The target is a NIPSNAP domain-containing protein from Bacillales: MLYELRIYDVHSGKMKAIQDRFKDHVIPLFMNHGMKVLRFWEDADEANNRLYYLVEHADMQTRNLNYDRFRNDPEWIEVKRISELEGPIVYKQESVFLKNTDFFDNI

The starting binder is a nanobody: QWQLVESGGGLVQAGGSLRLSCTASGFTGSPSYFGWYRQTAGNEREWVAFILSRGNTAYADSVKGRFTISRDNAKNTVYLQMNSLKPEDTAVYYCAARPSGSYFYSWGQGTPVTVSS

Structure prediction before any mutation:
């Protein structure tokens, strides 16, 4: 299993908007394209205005194929366009790719 | 139990029109997404159109200007008005919906459409 921790730096005042976009559209789209979403967090220091989420993939090749299918999904394209009519929601995005260790129970 | 039932398919001559309906039952609110897809034998399902809960619509390039999607939230029903039909529109048409609070799509059984030349 490959895990991807995604880290979004969110524009001021857009945290509700990004979470609504995930709830209503992006989580179902990820799952429909074979990307299992495990958990979301906000940064505990609210001044950072940062969203974290964990995605499970079979491997890197499968992740790249599935993410490409998601990026080209017509629902995603329209939802991104509509939600960003007043400007982008996210100004920086990072991914950290992770594998299980042997010393502790896996998630 | 979430269920989608399509209707309105049939045989029509090229240049003709059909109106498809899809009624959702078992939902406790308006679905966030209704979509129409079509499938020909030996091929993957092709997206045709969708309508979101706020009324935003989008269409595949192959049907723009000919097909119109609409929804009646009181009846939990989505419609696809198909005008200027071509033989290439021949397919089984499937309705899909994502109920409010659900991460999974529900699919109908499909309604066949045949457009003769």
């Amino acid at each position: 299993m490959l895990y991807e921790l995604r880290i979004y730096d969110v524009h001021s005042g857009k945290m509700k908007a990004i979470q609504d976009r995930f709830k209503d559209h992006v989580i179902p789209l990820f799952m429909n394209h074979g990307m299992k979403v495990l958990r979301f967090w906000e940064d505990a220091d609210e001044a950072n205005n940062r969203l974290y989420y964990l995605v499970e993939h079979a491997d890197m090749q499968t992740r790249n194929l599935n993410y490409d299918r998601f990026r080209n999904d017509p629902e995603w394209i329209e939802v991104k366009r509509i939600s960003e009519l007043e400007g982008p929601i996210v100004y920086k995005q990072e991914s950290v790719f992770l594998k299980n260790t042997d010393f502790f129970d896996n998630i | 139990q979430w269920q989608l039932v399509e209707s309105g398919g049939g045989l029509v001559q090229a240049g003709g029109s059909l109106r498809l309906s899809c009624t959702a039952s078992g939902f406790t609110g308006s679905p966030s997404y209704f979509g129409w897809y079509r499938q020909t034998a030996g091929n993957e399902r092709e997206w045709v159109a969708f309508i979101l809960s706020r009324g935003n619509t989008a269409y595949a390039d192959s049907v723009k200007g000919r097909f119109t999607i609409s929804r009646d939230n009181a009846k939990n029903t989505v419609y696809l008005q198909m005008n200027s039909l071509k033989p290439e529109d021949t397919a089984v048409y499937y309705c899909a919906a994502r109920p409010s609070g659900s991460y999974f799509y529900s699919w109908g059984q499909g309604t066949p459409v045949t457009v003769s030349s």

The site is a helical surface of the target, where acidic D24, E75 and E78 lie among H25 and nonpolar residues such as I27, P28, M31, P74 and I82. The nanobody meets it with all three CDR loops and framework residue W47. Nanobody positions are numbered sequentially, without an antibody numbering scheme. All structures and effects here come from comparing computed predictions, and none is measured. Each mutant is made from the best design so far, the incumbent, and judged against it.

## Mutant 1: S102F/Y105D

Both mutations fall in CDR3. S102 only grazes target P28, while Y105 rests against target N32 and hydrogen-bonds to E75. The mutant is a far poorer predicted binder, with no reliable placement on the target. An aspartate at 105 would give up the ring and bring negative charge near E75, a plausible cause, although the bulkier F102 may contribute.

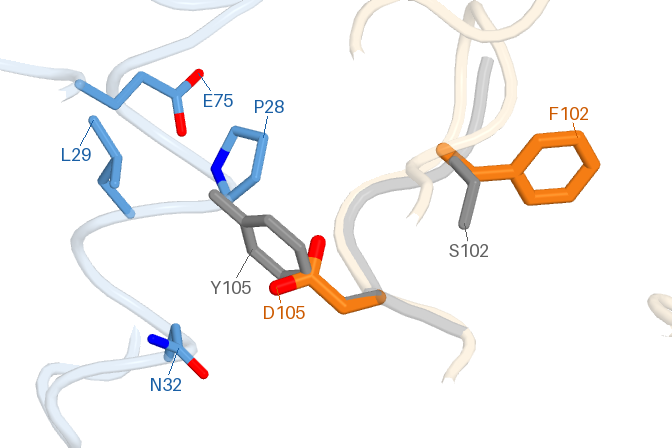
S102F/Y105D laid onto the incumbent's pose near target P28, L29, N32 and E75, with old side chains in gray, new ones in orange and target residues in blue. Dashes in these pictures mark polar contacts in a single prediction; the text follows the consensus of the predictions, so the two can differ.

## Mutant 2: S32Y

In CDR1, the small S32 brushes target D24 and H25. With tyrosine here, the modelled interaction gets weaker. The new pose is uncertain, but a large, rigid ring may be hard to fit at this edge of the interface.

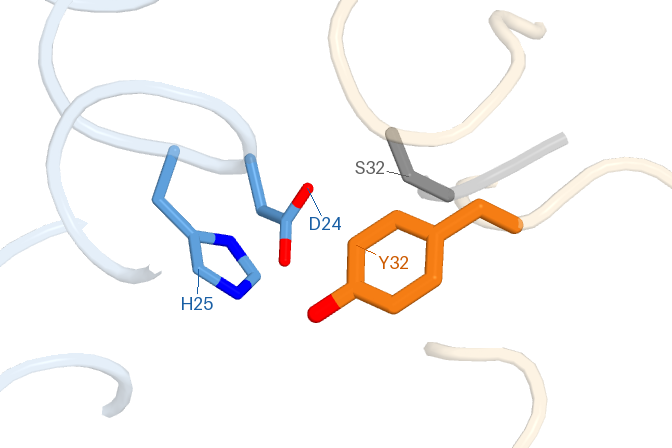
S32Y beside target D24 and H25.

## Mutant 3: F34M/S53N

Neither F34 in CDR1 nor S53 in CDR2 has a consistent contact with the target. Predicted binding is essentially unchanged, and the mutations are not kept. The new residues make no steady contact either, which probably explains the indifference.

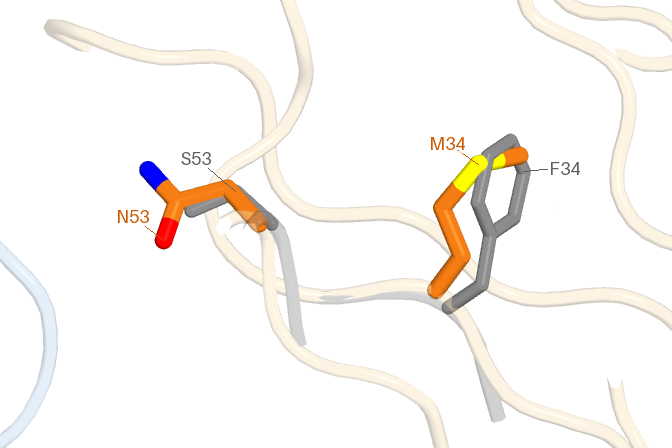
F34M/S53N, with no target residue close enough to draw.

## Mutant 4: Y33H

The ring of Y33, in CDR1, lies against target E75. The histidine mutant underperforms in silico and has no well-defined pose. Histidine is also aromatic and polar, but it is shorter and may not reach the glutamate as tyrosine does.

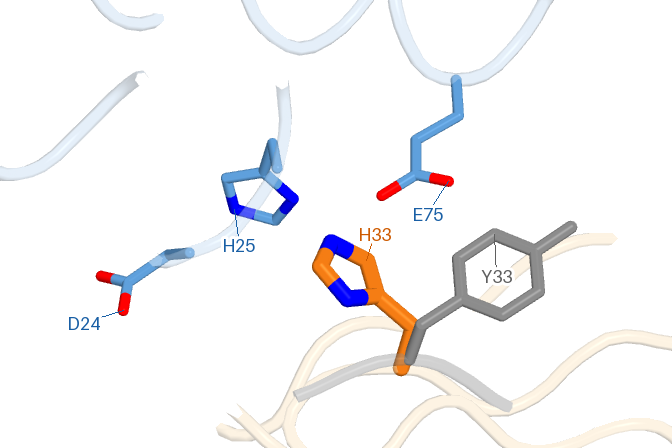
Y33H laid onto the incumbent's pose, with target D24, H25 and E75.

## Mutant 5: L52R/S102R

Arginines replace CDR2's L52, which leans on target H25, and CDR3's S102, which skims target P28. The modelled interaction gets much weaker, and no dependable pose emerges. Positive charge might seem a natural match for an acidic site, but these positions face a histidine and a proline, where long, charged side chains may fit badly. Either mutation could be responsible.

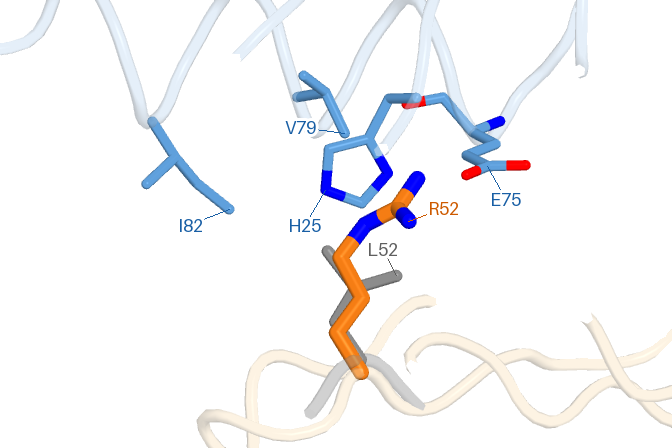
L52R laid onto the incumbent's pose, with target H25, E75, V79 and I82.

## Mutant 6: Y33S/Y105F

Both tyrosines meet target E75, Y33 through packing and Y105 through a hydrogen bond. Y105 also touches target N32. This pair underperforms by a wide margin in silico, leaving the pose unresolved. Serine removes one ring and phenylalanine removes the other's hydroxyl, so E75 likely loses support from two sides at once.

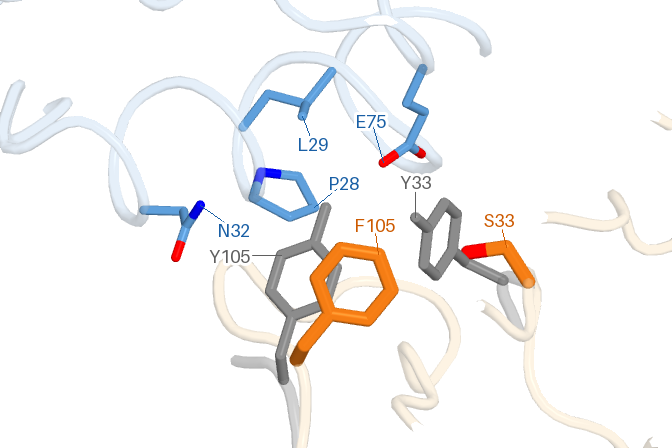
Y33S/Y105F laid onto the incumbent's pose, with target P28, L29, N32 and E75.

## Mutant 7: R98Q/S102M

From CDR3, R98 forms a salt bridge with target E75, hydrogen-bonds to H25 and the backbone of D24, and lies against P28. Binder S102 has just a glancing contact with that proline. The result is a much poorer predicted binder that cannot be placed with confidence. Glutamine is neutral and shorter than arginine, so it probably cannot tie these parts of the site together, though the effect of M102 is not separated out.

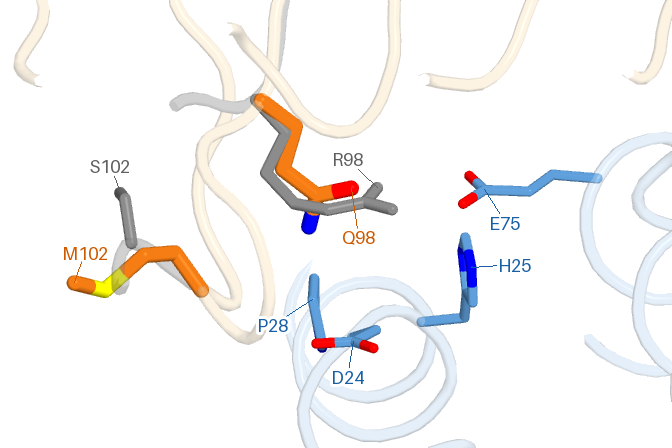
R98Q/S102M laid onto the incumbent's pose, with target D24, H25, P28 and E75.

## Mutant 8: R98K/Y103H

Lysine replaces the arginine that links target D24, H25, P28 and E75. Further along CDR3, histidine replaces Y103, which covers target I27 and M31. The modelled interaction weakens sharply, and the pose is again uncertain. Lysine keeps the charge but lacks arginine's flat guanidinium group, which can donate hydrogen bonds across a broad front. Charge alone may therefore be insufficient at 98, although the second mutation clouds that inference.

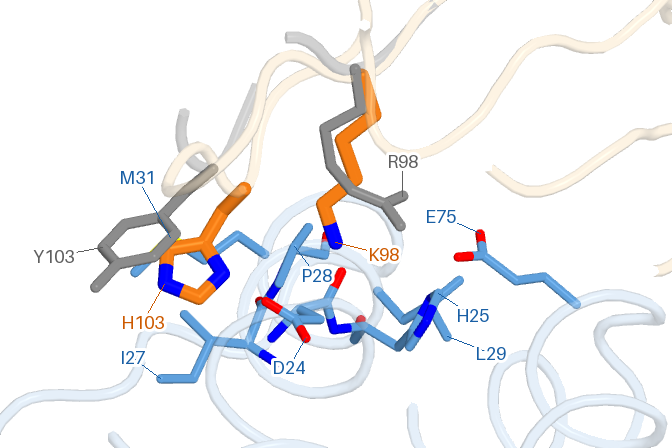
R98K/Y103H laid onto the incumbent's pose, with target residues including D24, H25, I27, M31 and E75.

## Mutant 9: Y103M/Y105R

This mutant exchanges two CDR3 tyrosines: Y103, over target I27 and M31, and Y105, which meets target N32 and E75. It underperforms heavily in silico, with no trustworthy pose. Arginine could in principle pair with E75, but it may be a poor substitute for a ring against N32. The cost cannot be divided between the two positions.

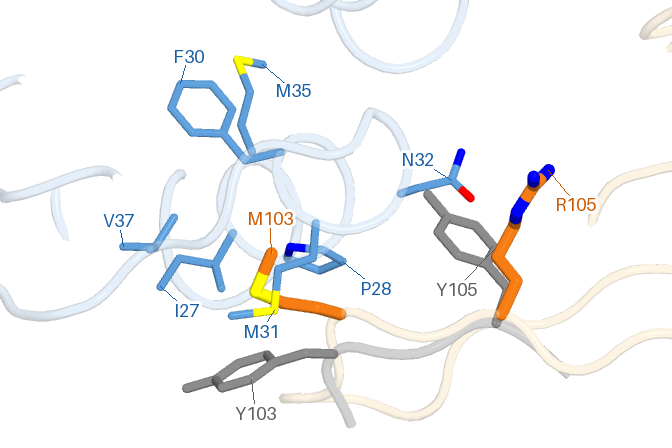
Y103M/Y105R laid onto the incumbent's pose, with target residues including I27, P28, M31 and N32.

## Mutant 10: N56I/Y103V

N56 in CDR2 touches target I82, and Y103 sits on target I27 and M31. Branched hydrophobic residues at both positions give a poorer predicted binder. Their would-be partners are nonpolar too, so shape may be the difficulty, but without a settled pose the contacts offer no explanation.

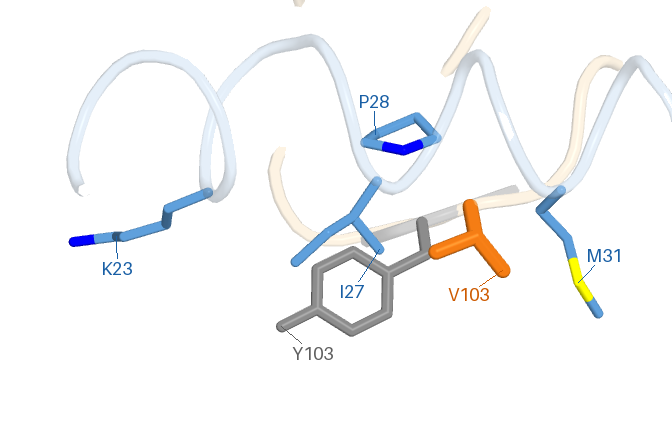
Y103V with target K23, I27, P28 and M31.

## Mutant 11: S32L/R54D

S32 in CDR1 lightly touches target D24 and H25, while R54 in CDR2 has no lasting target contact. The mutant outperforms the starting design in silico and becomes the incumbent.

L32 only grazes target D24, and D54 makes no steady contact, but the whole pose shifts. Binder Y33 trades packing on target E75 for a hydrogen bond to it, framework Y37 also hydrogen-bonds to E75, and framework E44 forms a salt bridge with target R69. Binder F50 moves off target P74 and E78. The benefit seems to come from this reseating, which cannot be assigned to either mutation. Position 32 evidently accepts something larger than serine, at least in this pairing.

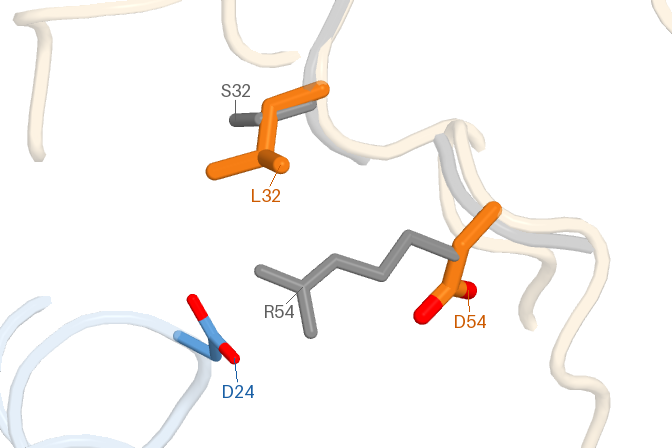
S32L/R54D with target D24, the earlier binder laid onto the mutant's pose.

## Mutant 12: F50I/Y105Q

In the shifted pose, CDR2's F50 presses against target H25, E75 and V79, and Y105 against target P28 and N32. Replacing both makes the modelled interaction far weaker, and no convincing pose is found. Each mutation removes a broad aromatic face, which isoleucine or glutamine may be unable to stand in for.

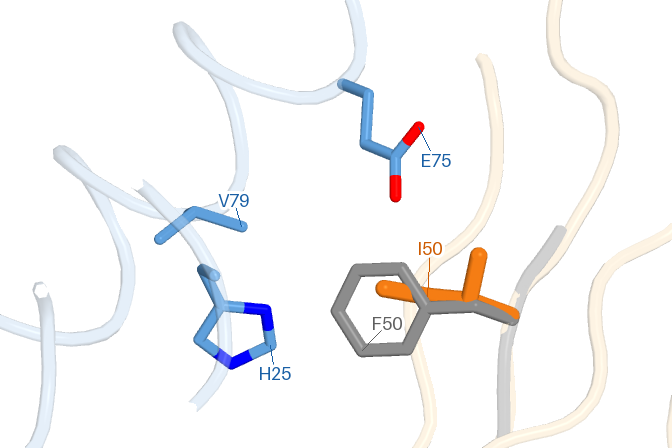
F50I laid onto the incumbent's pose, with target H25, E75 and V79.

## Mutant 13: Y33L/Y103F

Y33 now hydrogen-bonds to target E75, while Y103 spreads over target K23, I27, P28 and M31. The mutant is a poorer predicted binder, and its placement is unclear. Phenylalanine preserves the ring at 103, whereas leucine's side chain cannot hydrogen-bond at 33. That makes Y33L the likelier cause, in line with the earlier losses at this position.

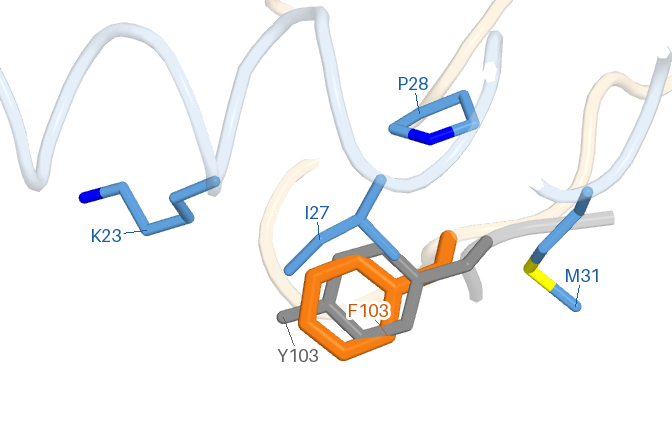
Y103F with target K23, I27, P28 and M31.

## Mutant 14: L52Y/Y103I

A ring is added at L52, which contacts target H25, and removed at Y103, which contacts target K23, I27, P28 and M31. In silico, the combination badly underperforms the incumbent and yields no reliable pose. Both mutants that enlarge residue 52 lose ground, suggesting limited room beside H25, though each carries another mutation.

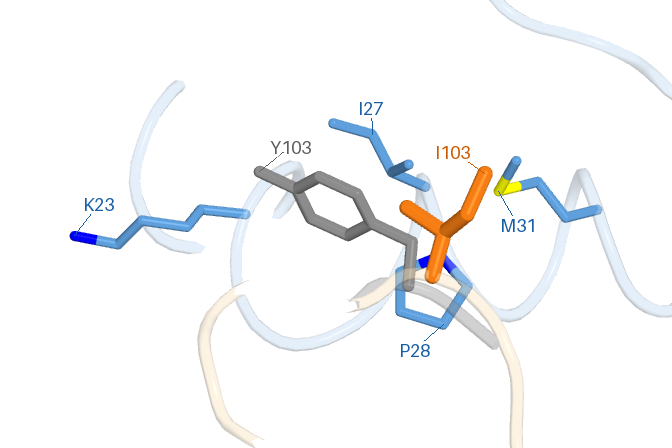
Y103I laid onto the incumbent's pose, with target K23, I27, P28 and M31.

## Mutant 15: F104V

F104 in CDR3 rests on target M31. With valine in its place, the modelled interaction gets stronger, and the mutation joins S32L/R54D in the incumbent. V104 scarcely reaches M31, and binder Y103 loses its own contact with that methionine. Lost contacts do not explain a gain, but perhaps a smaller side chain lets the loop settle more comfortably.

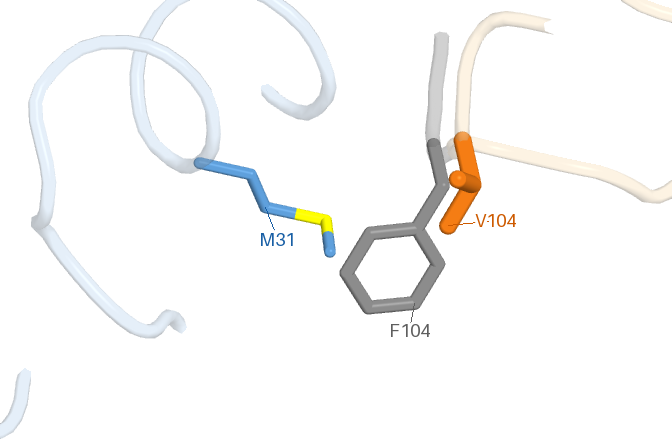
F104V beside target M31.

## Mutant 16: P99Q/Y103K

Within CDR3, P99 has no regular target contact, and Y103 lies across target K23, I27 and P28. The mutant is a far better predicted binder, and both mutations are kept.

K103 retains only the contact with target I27, and Q99 makes no steady contact. Elsewhere, binder L32 now packs against target D24 and binder Y37 against E75, while F50 leaves target H25 and regains E78. Target E78 also loses a like-charge neighbour, binder D61, along with a salt bridge to binder K64. Removing proline may free the CDR3 backbone, or lysine's flexible chain may allow a better overall fit. Neither mutation is tested alone, so the credit belongs to the pair.

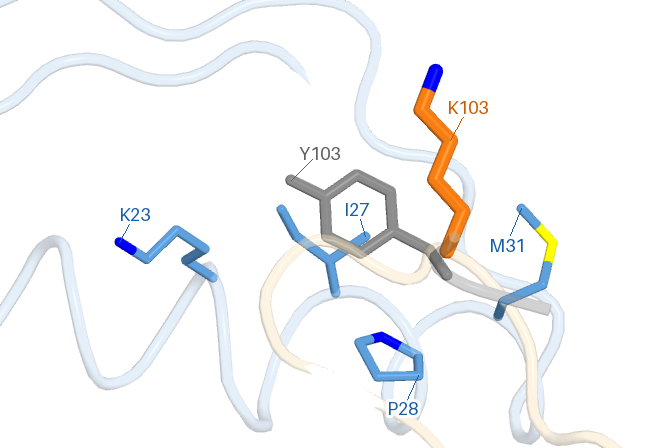
Y103K with target K23, I27, P28 and M31.

## What the predictions favor

The best design overall carries S32L/R54D/P99Q/Y103K/F104V: QWQLVESGGGLVQAGGSLRLSCTASGFTGSPLYFGWYRQTAGNEREWVAFILSDGNTAYADSVKGRFTISRDNAKNTVYLQMNSLKPEDTAVYYCAARQSGSKVYSWGQGTPVTVSS

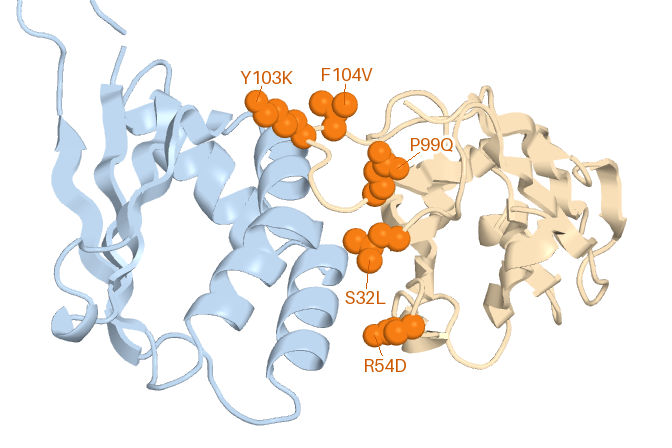
The whole final complex, with the target in pale blue, the binder in pale orange and side chains that differ from the start as orange spheres.

This design is a far better predicted binder than the start, and its interface is modelled with confidence. Its mutated residues touch the target lightly or not at all, so they seem to help by changing how the existing core sits.

The predictions favor a polar core built around target E75, with binder tyrosines at 33, 37 and 105 hydrogen-bonding to it. They also favor arginine at 98, which in the final model holds target H25, P28 and the D24 backbone. Every mutant that replaces Y33, R98 or Y105 loses ground, although only Y33 is changed alone. Further polar links join binder S100 to target D24, the backbone of binder G101 to that of target K23, and binder E44 to target R69.

Around that core, the models favor aromatic W47 and F50 against the target's helical stretch from P74 to I82, supported by the smaller N56 and A58. Leucine suits binder positions 32 and 52, beside target D24 and H25 respectively. Positions 103 and 104 need not be aromatic: valine improves on phenylalanine at 104, and lysine works at 103 in the company of Q99 and V104. The changes to avoid, on these predictions, are tyrosine at 32, probably a larger residue at 52, and above all the loss of R98 or of Y33 and Y105 beside target E75.